# Substitutions in a minibinder against Helicobacter polysaccharide deacetylase

The target is a polysaccharide deacetylase from Helicobacter, possibly a single domain of it.

Target sequence: MFFGNIGEIDLENPSSYQKIFLTFDIDWASDEVLEYCIDIIEKANVKATWFVTHETPLLERLRANPNFELGIHPNFNPLLEGDFTYGKNYKEVLKHFLNIVPEAKSMRSHCLGISSRILQEAKNLGITHESNICIPAMAAGGGGYFEALY

Starting binder: MRRRRRRAAFLLVLSFKFKGKPKPKKLEERFEALIEFARENYPRLRAVLNSDDEEKVEELRKEMKEYFGIDDDDDEGLVSIHIIMFRRDDS

Predicted complex (target, then binder):
Amino acid sequence: MFFGNIGEIDLENPSSYQKIFLTFDIDWASDEVLEYCIDIIEKANVKATWFVTHETPLLERLRANPNFELGIHPNFNPLLEGDFTYGKNYKEVLKHFLNIVPEAKSMRSHCLGISSRILQEAKNLGITHESNICIPAMAAGGGGYFEALY
Amino acid sequence: MRRRRRRAAFLLVLSFKFKGKPKPKKLEERFEALIEFARENYPRLRAVLNSDDEEKVEELRKEMKEYFGIDDDDDEGLVSIHIIMFRRDDS
């Protein structure tokens, strides 16, 4: 299979990362939009990682597909502005998103908000894989980085 | 556990972010093209990603960017192509 899931990457096994990783930042999309995307990707029958932002009945559909991995898509930016919508600190924000997807082992922060402190908290909470994408991607000579936390 | 220092490795990460309410048929066409490109080019993609050759990897990234027409004018949902070097583990 030439498609892989982010949570399958094992840095000791090159075949695990010599693949194409199709990823989706759900970004609070409506059920209508998310359902269209799921229909298309299920028809393609390829592995994909879905970084989840919110509770929706469609999560059970994603969980039911063995090709799909669910990760979390935490938004830490409100904290920087004193907005506690997702929690009052990094740990609470991570727990908010992990409450939605308690099985998640992979994460990608929304809008590149990441730090060594956040990564350490994520590791303590069971996250083992972190895949960040820079914006704009093309200007950064590859547009992101991957971090193993295991 | 006695290992050589890890060298740079390349990940081909295709990222989609939802923007607004894209038209279903256009979204479907875009994903189908992406999947078909990957299937048609799999042996070459794998060979380049297995290489130590950053220039070949960069050429692949540019080719994919041009093939999918990734630019700032895209209203239908963003598809980004990222080739990510993971951190070297020198410790």

All structures and binding effects here are computed predictions that only experiments could confirm.

## 1. Phe18→Glu and Tyr42→Asn

Were the binder to take on Phe18→Glu and Tyr42→Asn, the predicted result would be weaker binding. Binder Phe18 reaches from a loop onto target Asp25, Ile26, Ala29, Val33 and Cys37, whereas glutamate finds no lasting partner. In the binder's first helix, Asn42 only grazes target Phe2, which the tyrosine rested against, and the pose shifts. A charge probably suits the largely nonpolar Phe18 site poorly, but the two effects cannot be separated. The starting sequence remains the working design.

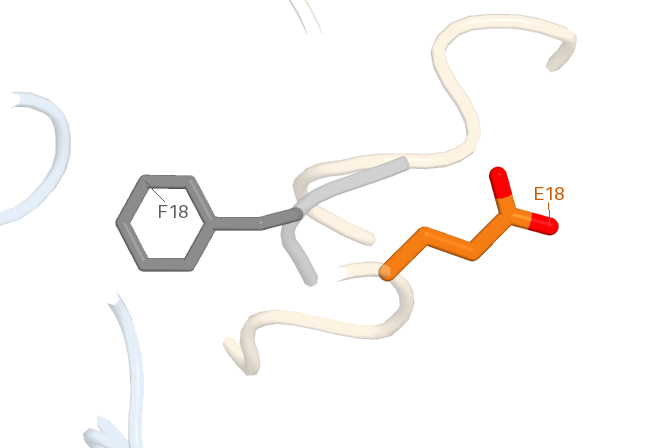
Phe18→Glu with the old binder laid onto the new pose, the old side chain gray and the new one orange; target residues, blue in other close-ups, are too distant to appear. The close-ups each come from a single predicted structure, whose polar contacts are dashed; the description keeps to bonds found in a majority of the models.

## 2. Tyr42→Phe

Tyr42→Phe in the binder is expected to leave affinity about the same. Without its hydroxyl, the ring still lies against target Phe2 and also reaches Lys19. Binder Arg46 picks up target Gln18, but the added contacts bring no clear benefit, and tyrosine stays.

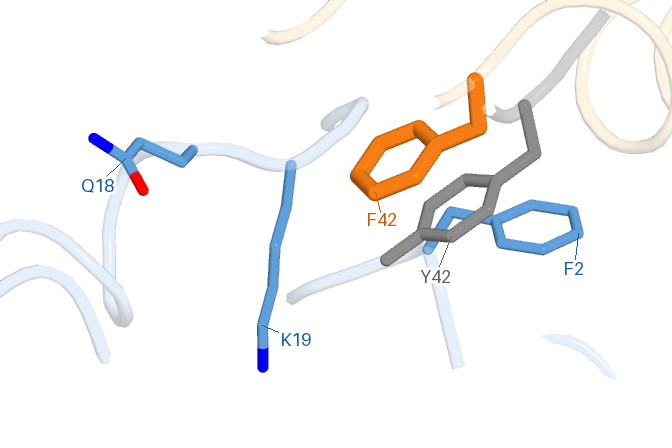
Tyr42→Phe beside target Phe2, Gln18 and Lys19.

## 3. Ile83→Val

Ile83→Val, placed in the working design, leaves predicted binding where it was. This residue in the binder's second strand only brushes target Gly142 and Gly143, and valine is similarly loose against Gly143 and Gly144. There seems to be little for the missing methyl group to affect. The substitution is not kept.

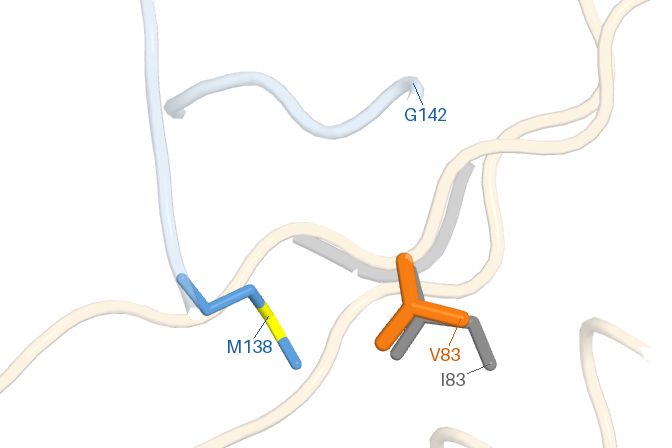
Ile83→Val with target Met138 and Gly142.

## 4. Arg39→Ile

For Arg39→Ile, the computed binding outlook is strongly negative. In the binder's first helix, Arg39 lies along target Phe2 and hydrogen-bonds to the backbone of Ala44. Isoleucine holds neither contact, and the binder moves, losing packing as far away as its Pro22 and His82. A shorter, β-branched side chain may lack the reach and sit less comfortably in the helix. Arginine stays.

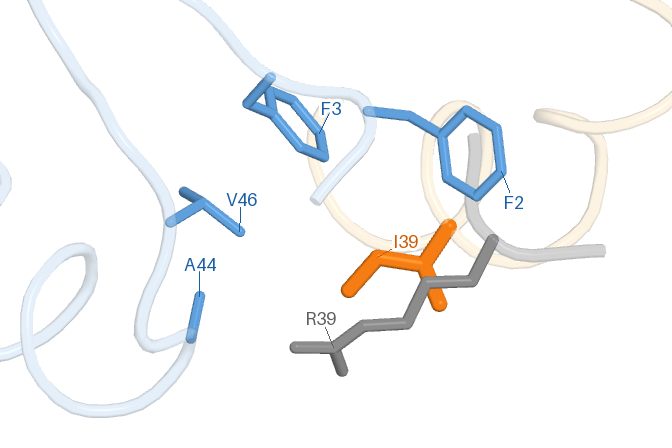
Arg39→Ile near target Phe2, Phe3, Ala44 and Val46.

## 5. Leu49→Asn

If the binder took on Leu49→Asn, modelled binding would weaken. Leu49, in the first helix, makes only glancing contact with target Lys19, and asparagine has no stable contact. The pose shifts and neighboring binder Asn50 loses its packing against target Gln18. New salt bridges elsewhere apparently do not compensate, and the variant is dropped.

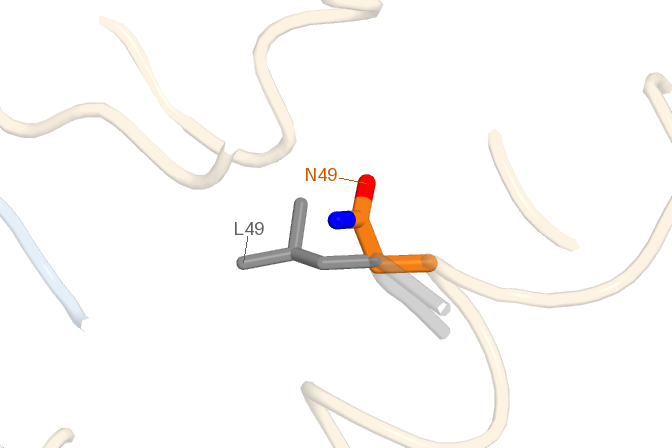
Leu49→Asn with the old binder laid onto the new pose and no target residue near enough to draw.

## 6. Tyr42→Glu

Tyr42→Glu is expected to leave affinity intact. Glutamate still rests against target Phe2, presumably through its methylene groups, and binder Leu45 and Arg46 join it there. Position 42 thus seems able to cover Phe2 without a ring. With no clear gain, the working design is unchanged.

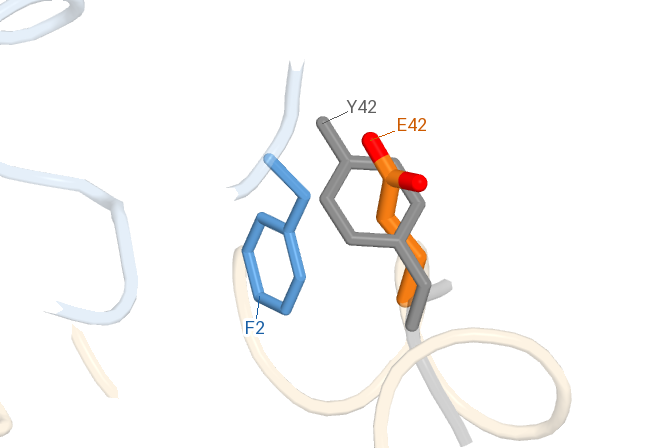
Tyr42→Glu beside target Phe2.

## 7. Arg39→Glu and Ile84→Val

Together in the working design, Arg39→Glu and Ile84→Val leave computed binding about level. Binder Glu39 gives up the hydrogen bond to target Ala44 but, unlike isoleucine, stays on Phe2. In the second strand, Val84 retains target Gly144 and Tyr145 and adds Phe146. The hydrogen bond looks dispensable, although one substitution could be offsetting the other. Neither is carried forward.

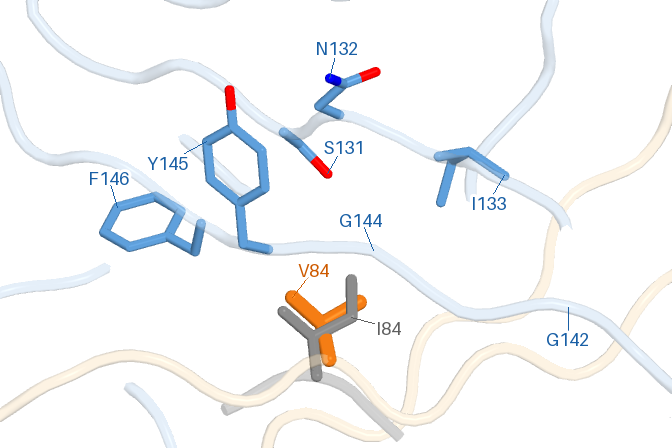
Ile84→Val among target residues including Ile133, Gly144, Tyr145 and Phe146.

## 8. Arg39→Met and Arg87→Leu

The predicted outlook for Arg39→Met with Arg87→Leu is negative. Binder Met39 keeps target Phe2 without the bond to Ala44, while position 87 in the second strand has no persistent contact in either form. The pose shifts, and binder Ser15 loses its hydrogen bond to target Arg108. Glu39 had the same local contact in a tolerated variant, so the contacts at these positions do not explain the decline. Both arginines stay.

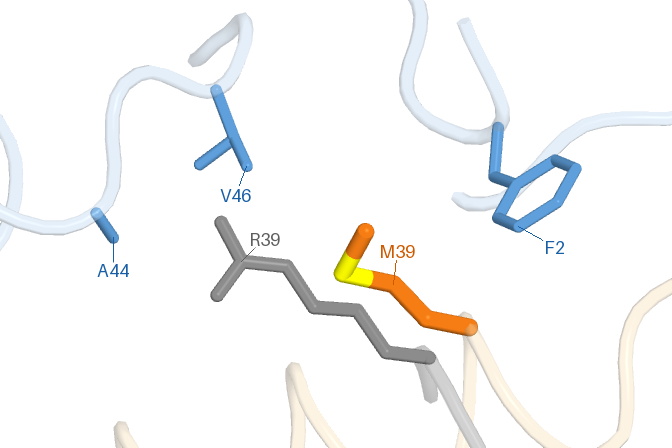
Arg39→Met with target Phe2, Ala44 and Val46.

## 9. Leu49→Asp

Were the binder to carry Leu49→Asp, it would be predicted to bind less well. As with asparagine, the light touch on target Lys19 disappears, the pose moves and binder Asn50 stops packing against target Gln18. Both replacements are short, polar and poorer helix formers than leucine, so Leu49 may help hold this part of the helix in place. It is retained.

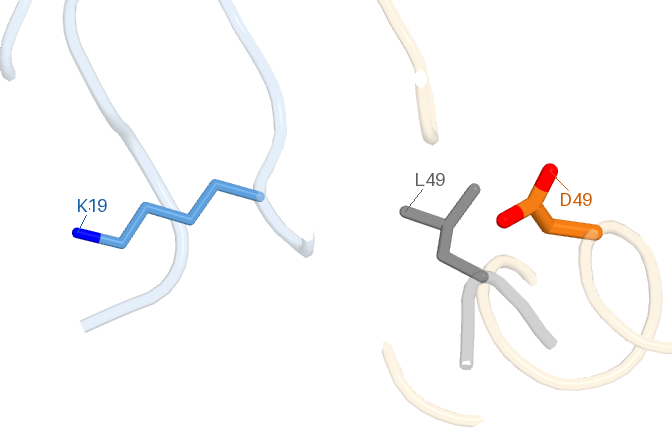
Leu49→Asp beside target Lys19.

## 10. Ala38→Lys

Ala38→Lys is expected to lower affinity sharply. Ala38, in the binder's first helix, sits against target Phe3. With lysine, no reliable bound arrangement emerges, so new contacts cannot be assigned. A long, charged side chain plausibly does not fit where a methyl group meets an aromatic ring. Alanine stays.

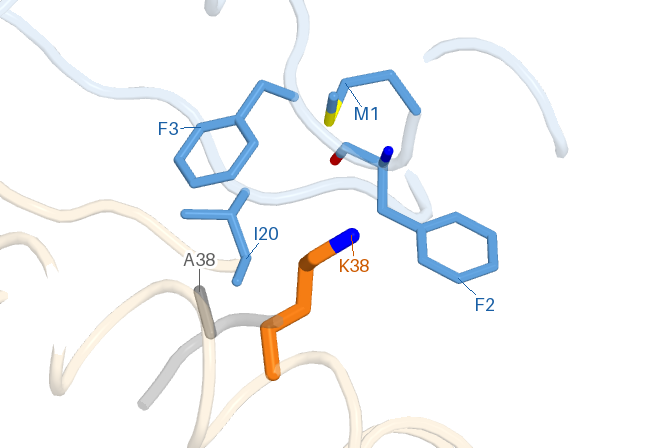
Ala38→Lys with target Met1, Phe2, Phe3 and Ile20.

## 11. Leu14→Val

Leu14→Val, placed in the working design, shifts predicted binding favorably. This position in the binder's first strand makes backbone hydrogen bonds to target Phe21 and Thr23. Valine preserves them while giving up leucine's packing against Ile20 and Leu22. Farther along, binder Phe18 gains a backbone bond to target Asp25 and trades Val33 for Trp50, and binder Lys19 reaches target Asp27.

Valine's preference for β-strands may improve the pairing enough to outweigh the lost packing. This variant becomes the working design.

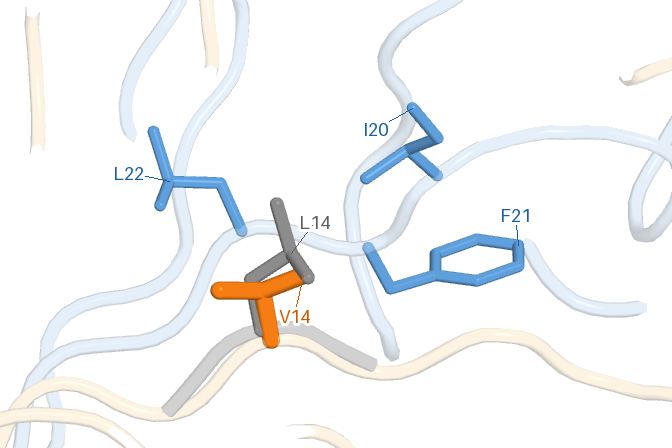
Leu14→Val alongside target Ile20, Phe21 and Leu22.

## 12. Ser15→Asp

For Ser15→Asp, the modelled binding outlook is negative. Ser15, in the binder's first strand, hydrogen-bonds to target Arg108. Aspartate forms a salt bridge there and a hydrogen bond to Thr23, but also brings its charge close to target Asp25. The pose shifts and binder Val14 loses a hydrogen bond to target Thr23. Repulsion and disturbed pairing probably cost more than the salt bridge returns, and serine stays.

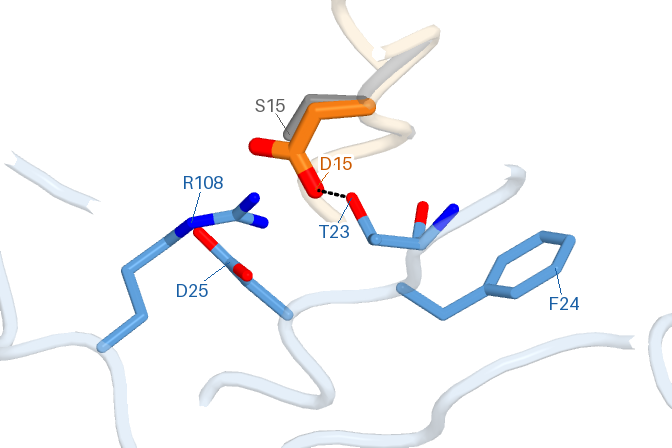
Ser15→Asp among target Thr23, Phe24, Asp25 and Arg108.

## 13. Tyr42→Phe with Val14 in place

Were the binder to take on Tyr42→Phe now, predicted binding would improve. Here tyrosine contacts target Met1 and Phe2, whereas phenylalanine contacts Phe2, Lys19 and Ile20. The less polar ring may settle better on that surface, though contacts also change elsewhere, with binder Phe18 gaining target Leu34. The same substitution is neutral in variant 2, so its value appears to depend on Val14. It joins the working design.

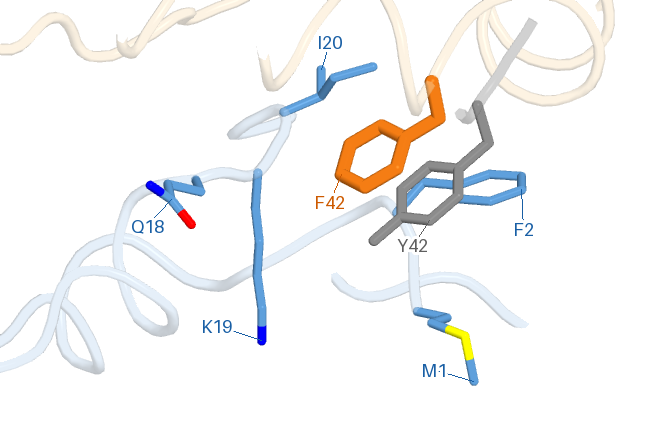
Tyr42→Phe with target Met1, Phe2, Gln18, Lys19 and Ile20.

## 14. Leu34→Arg and Ile84→Val

Leu34→Arg with Ile84→Val is expected to reduce affinity greatly. Leu34, in the binder's first helix, rests on target Phe3, and arginine loses that contact. In the shifted pose, binder position 84 leaves target Phe146 and makes a backbone bond to Phe21, while binder Phe18 loses its bond to target Asp25. This suggests a rearranged strand pairing. Arg34 is the likelier cause, since Val84 is tolerated in variant 7, but neither is tested alone. Both are discarded.

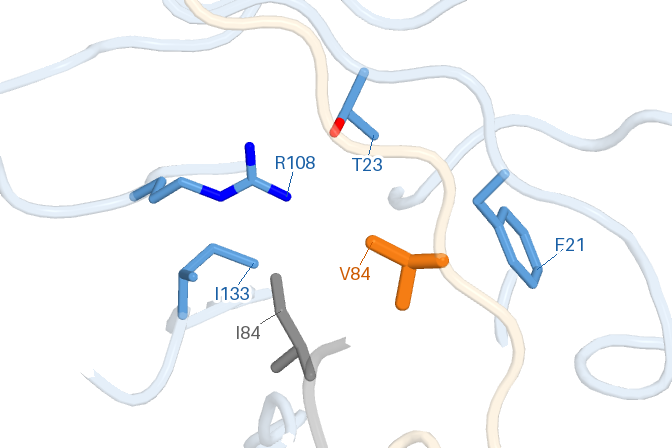
Ile84→Val with target Phe21, Thr23, Arg108 and Ile133, the old binder laid onto the new pose.

## 15. Val13→Tyr and Glu58→Ala

Placed in the working design, Val13→Tyr and Glu58→Ala shift computed binding steeply downward. Val13, in the binder's first strand, lightly touches target Phe21, Thr23, Arg108 and Ile133. Tyrosine packs against Ile133, but the binder moves and its Ala9 and Leu11 lose target Tyr17. The ring may be too bulky here. Position 58, in the second helix, has no lasting target contact either way, though it could affect the fold. Neither substitution is kept.

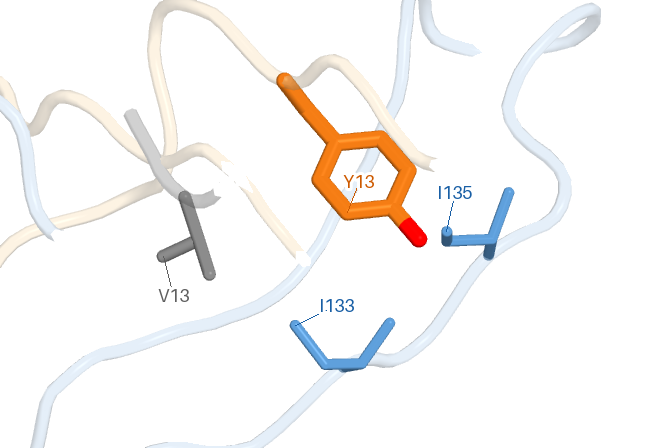
Val13→Tyr with target Ile133 and Ile135, the old binder laid onto the new pose.

## 16. Leu11→Ala

The predicted outlook for Leu11→Ala is weaker binding. From the first strand, binder Leu11 reaches target Ile9 and Tyr17, while alanine contacts Phe21 instead. Binder Phe42 also loses target Lys19 and Ile20. A methyl group probably leaves this hydrophobic site underfilled, even with binder Phe86 now touching target Ile9. Leucine stays.

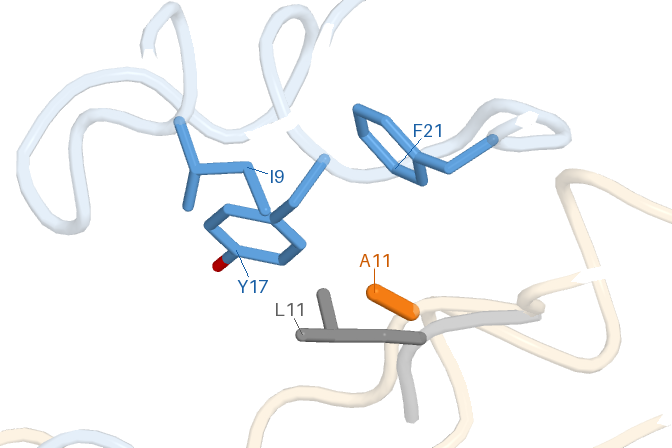
Leu11→Ala among target Ile9, Tyr17 and Phe21.

## 17. Ala9→Tyr and Glu28→Arg

If the binder took on Ala9→Tyr and Glu28→Arg, modelled binding would improve. Position 9, in the first strand, stays against target Tyr17, now offering a broader aromatic surface. In the first helix, Arg28 keeps the packing against target Ile40 but forfeits glutamate's salt bridge to Lys43. Elsewhere, binder Ala38 regains target Phe3, and binder Arg88 forms a salt bridge with target Glu12. Better coverage of Tyr17 is plausible, but neither substitution can be credited alone. Both are carried forward.

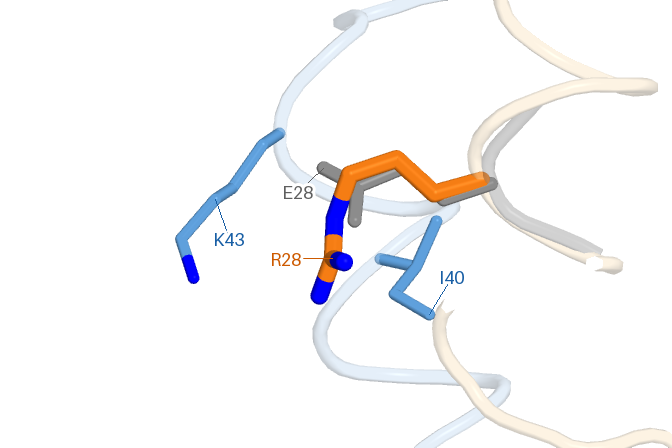
Glu28→Arg beside target Ile40 and Lys43.

## 18. Phe68→Leu

Phe68→Leu is expected to leave affinity essentially unchanged. Neither side chain engages the target steadily from this spot in the binder's second helix, and the fold presumably accepts either nonpolar residue. The substitution is not adopted.

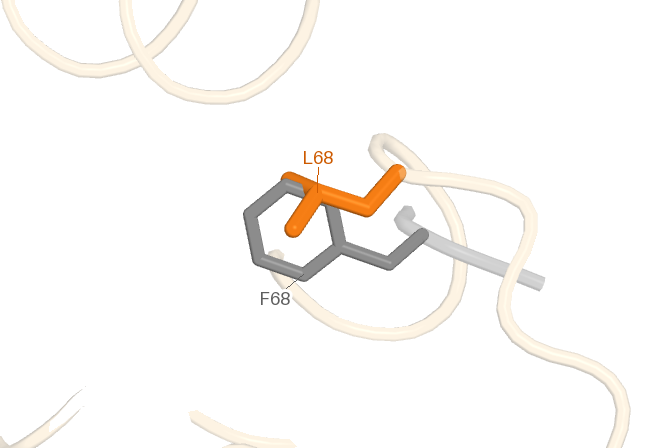
Phe68→Leu, with no target residue close enough to show.

## The final design and what the predictions favor

The best design carries Ala9→Tyr, Leu14→Val, Glu28→Arg and Tyr42→Phe. It is predicted to bind far better than the start, with a confidently modelled interface.

Final binder: MRRRRRRAYFLLVVSFKFKGKPKPKKLRERFEALIEFARENFPRLRAVLNSDDEEKVEELRKEMKEYFGIDDDDDEGLVSIHIIMFRRDDS

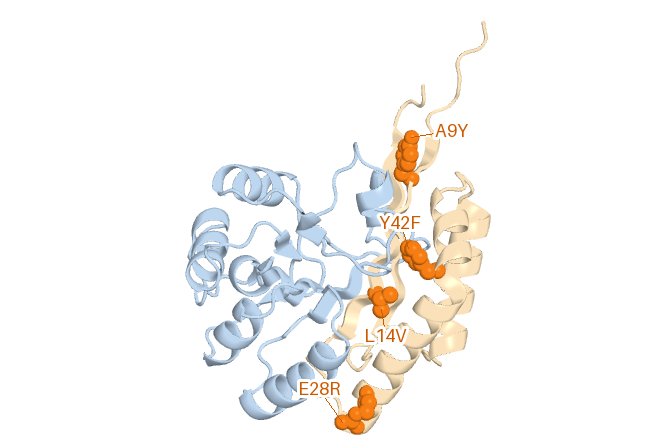
The whole final complex, with the target pale blue, the binder pale orange and the side chains that differ from the start as orange spheres.

The predictions favor a binder whose residues 12 to 18 pair, backbone to backbone, with target Phe21, Thr23 and Asp25. Compact side chains suit the middle of this stretch: valine at 14, probably valine at 13, and a neutral serine at 15 facing target Arg108. Larger hydrophobic residues flank them, with binder Tyr9 and Leu11 on target Tyr17, binder Phe16 on target Leu22 and Phe24, and binder Phe18 among target Ile26, Leu34, Cys37 and Trp50.

The binder's first helix covers target Ile40 and Ile41 using Leu27, Arg28 and Phe31. Around target Phe2 and Phe3, the favored binder residues are leucine at 34, a small alanine at 38, a side chain at 39 that reaches Phe2, and phenylalanine at 42 when Val14 is present.

The predictions argue against alanine at binder position 11, aspartate at 15, lysine at 38, isoleucine at 39 and short polar residues at 49. A bulky ring at 13 and charges at 18 or 34 also look risky, although that evidence comes only from paired substitutions.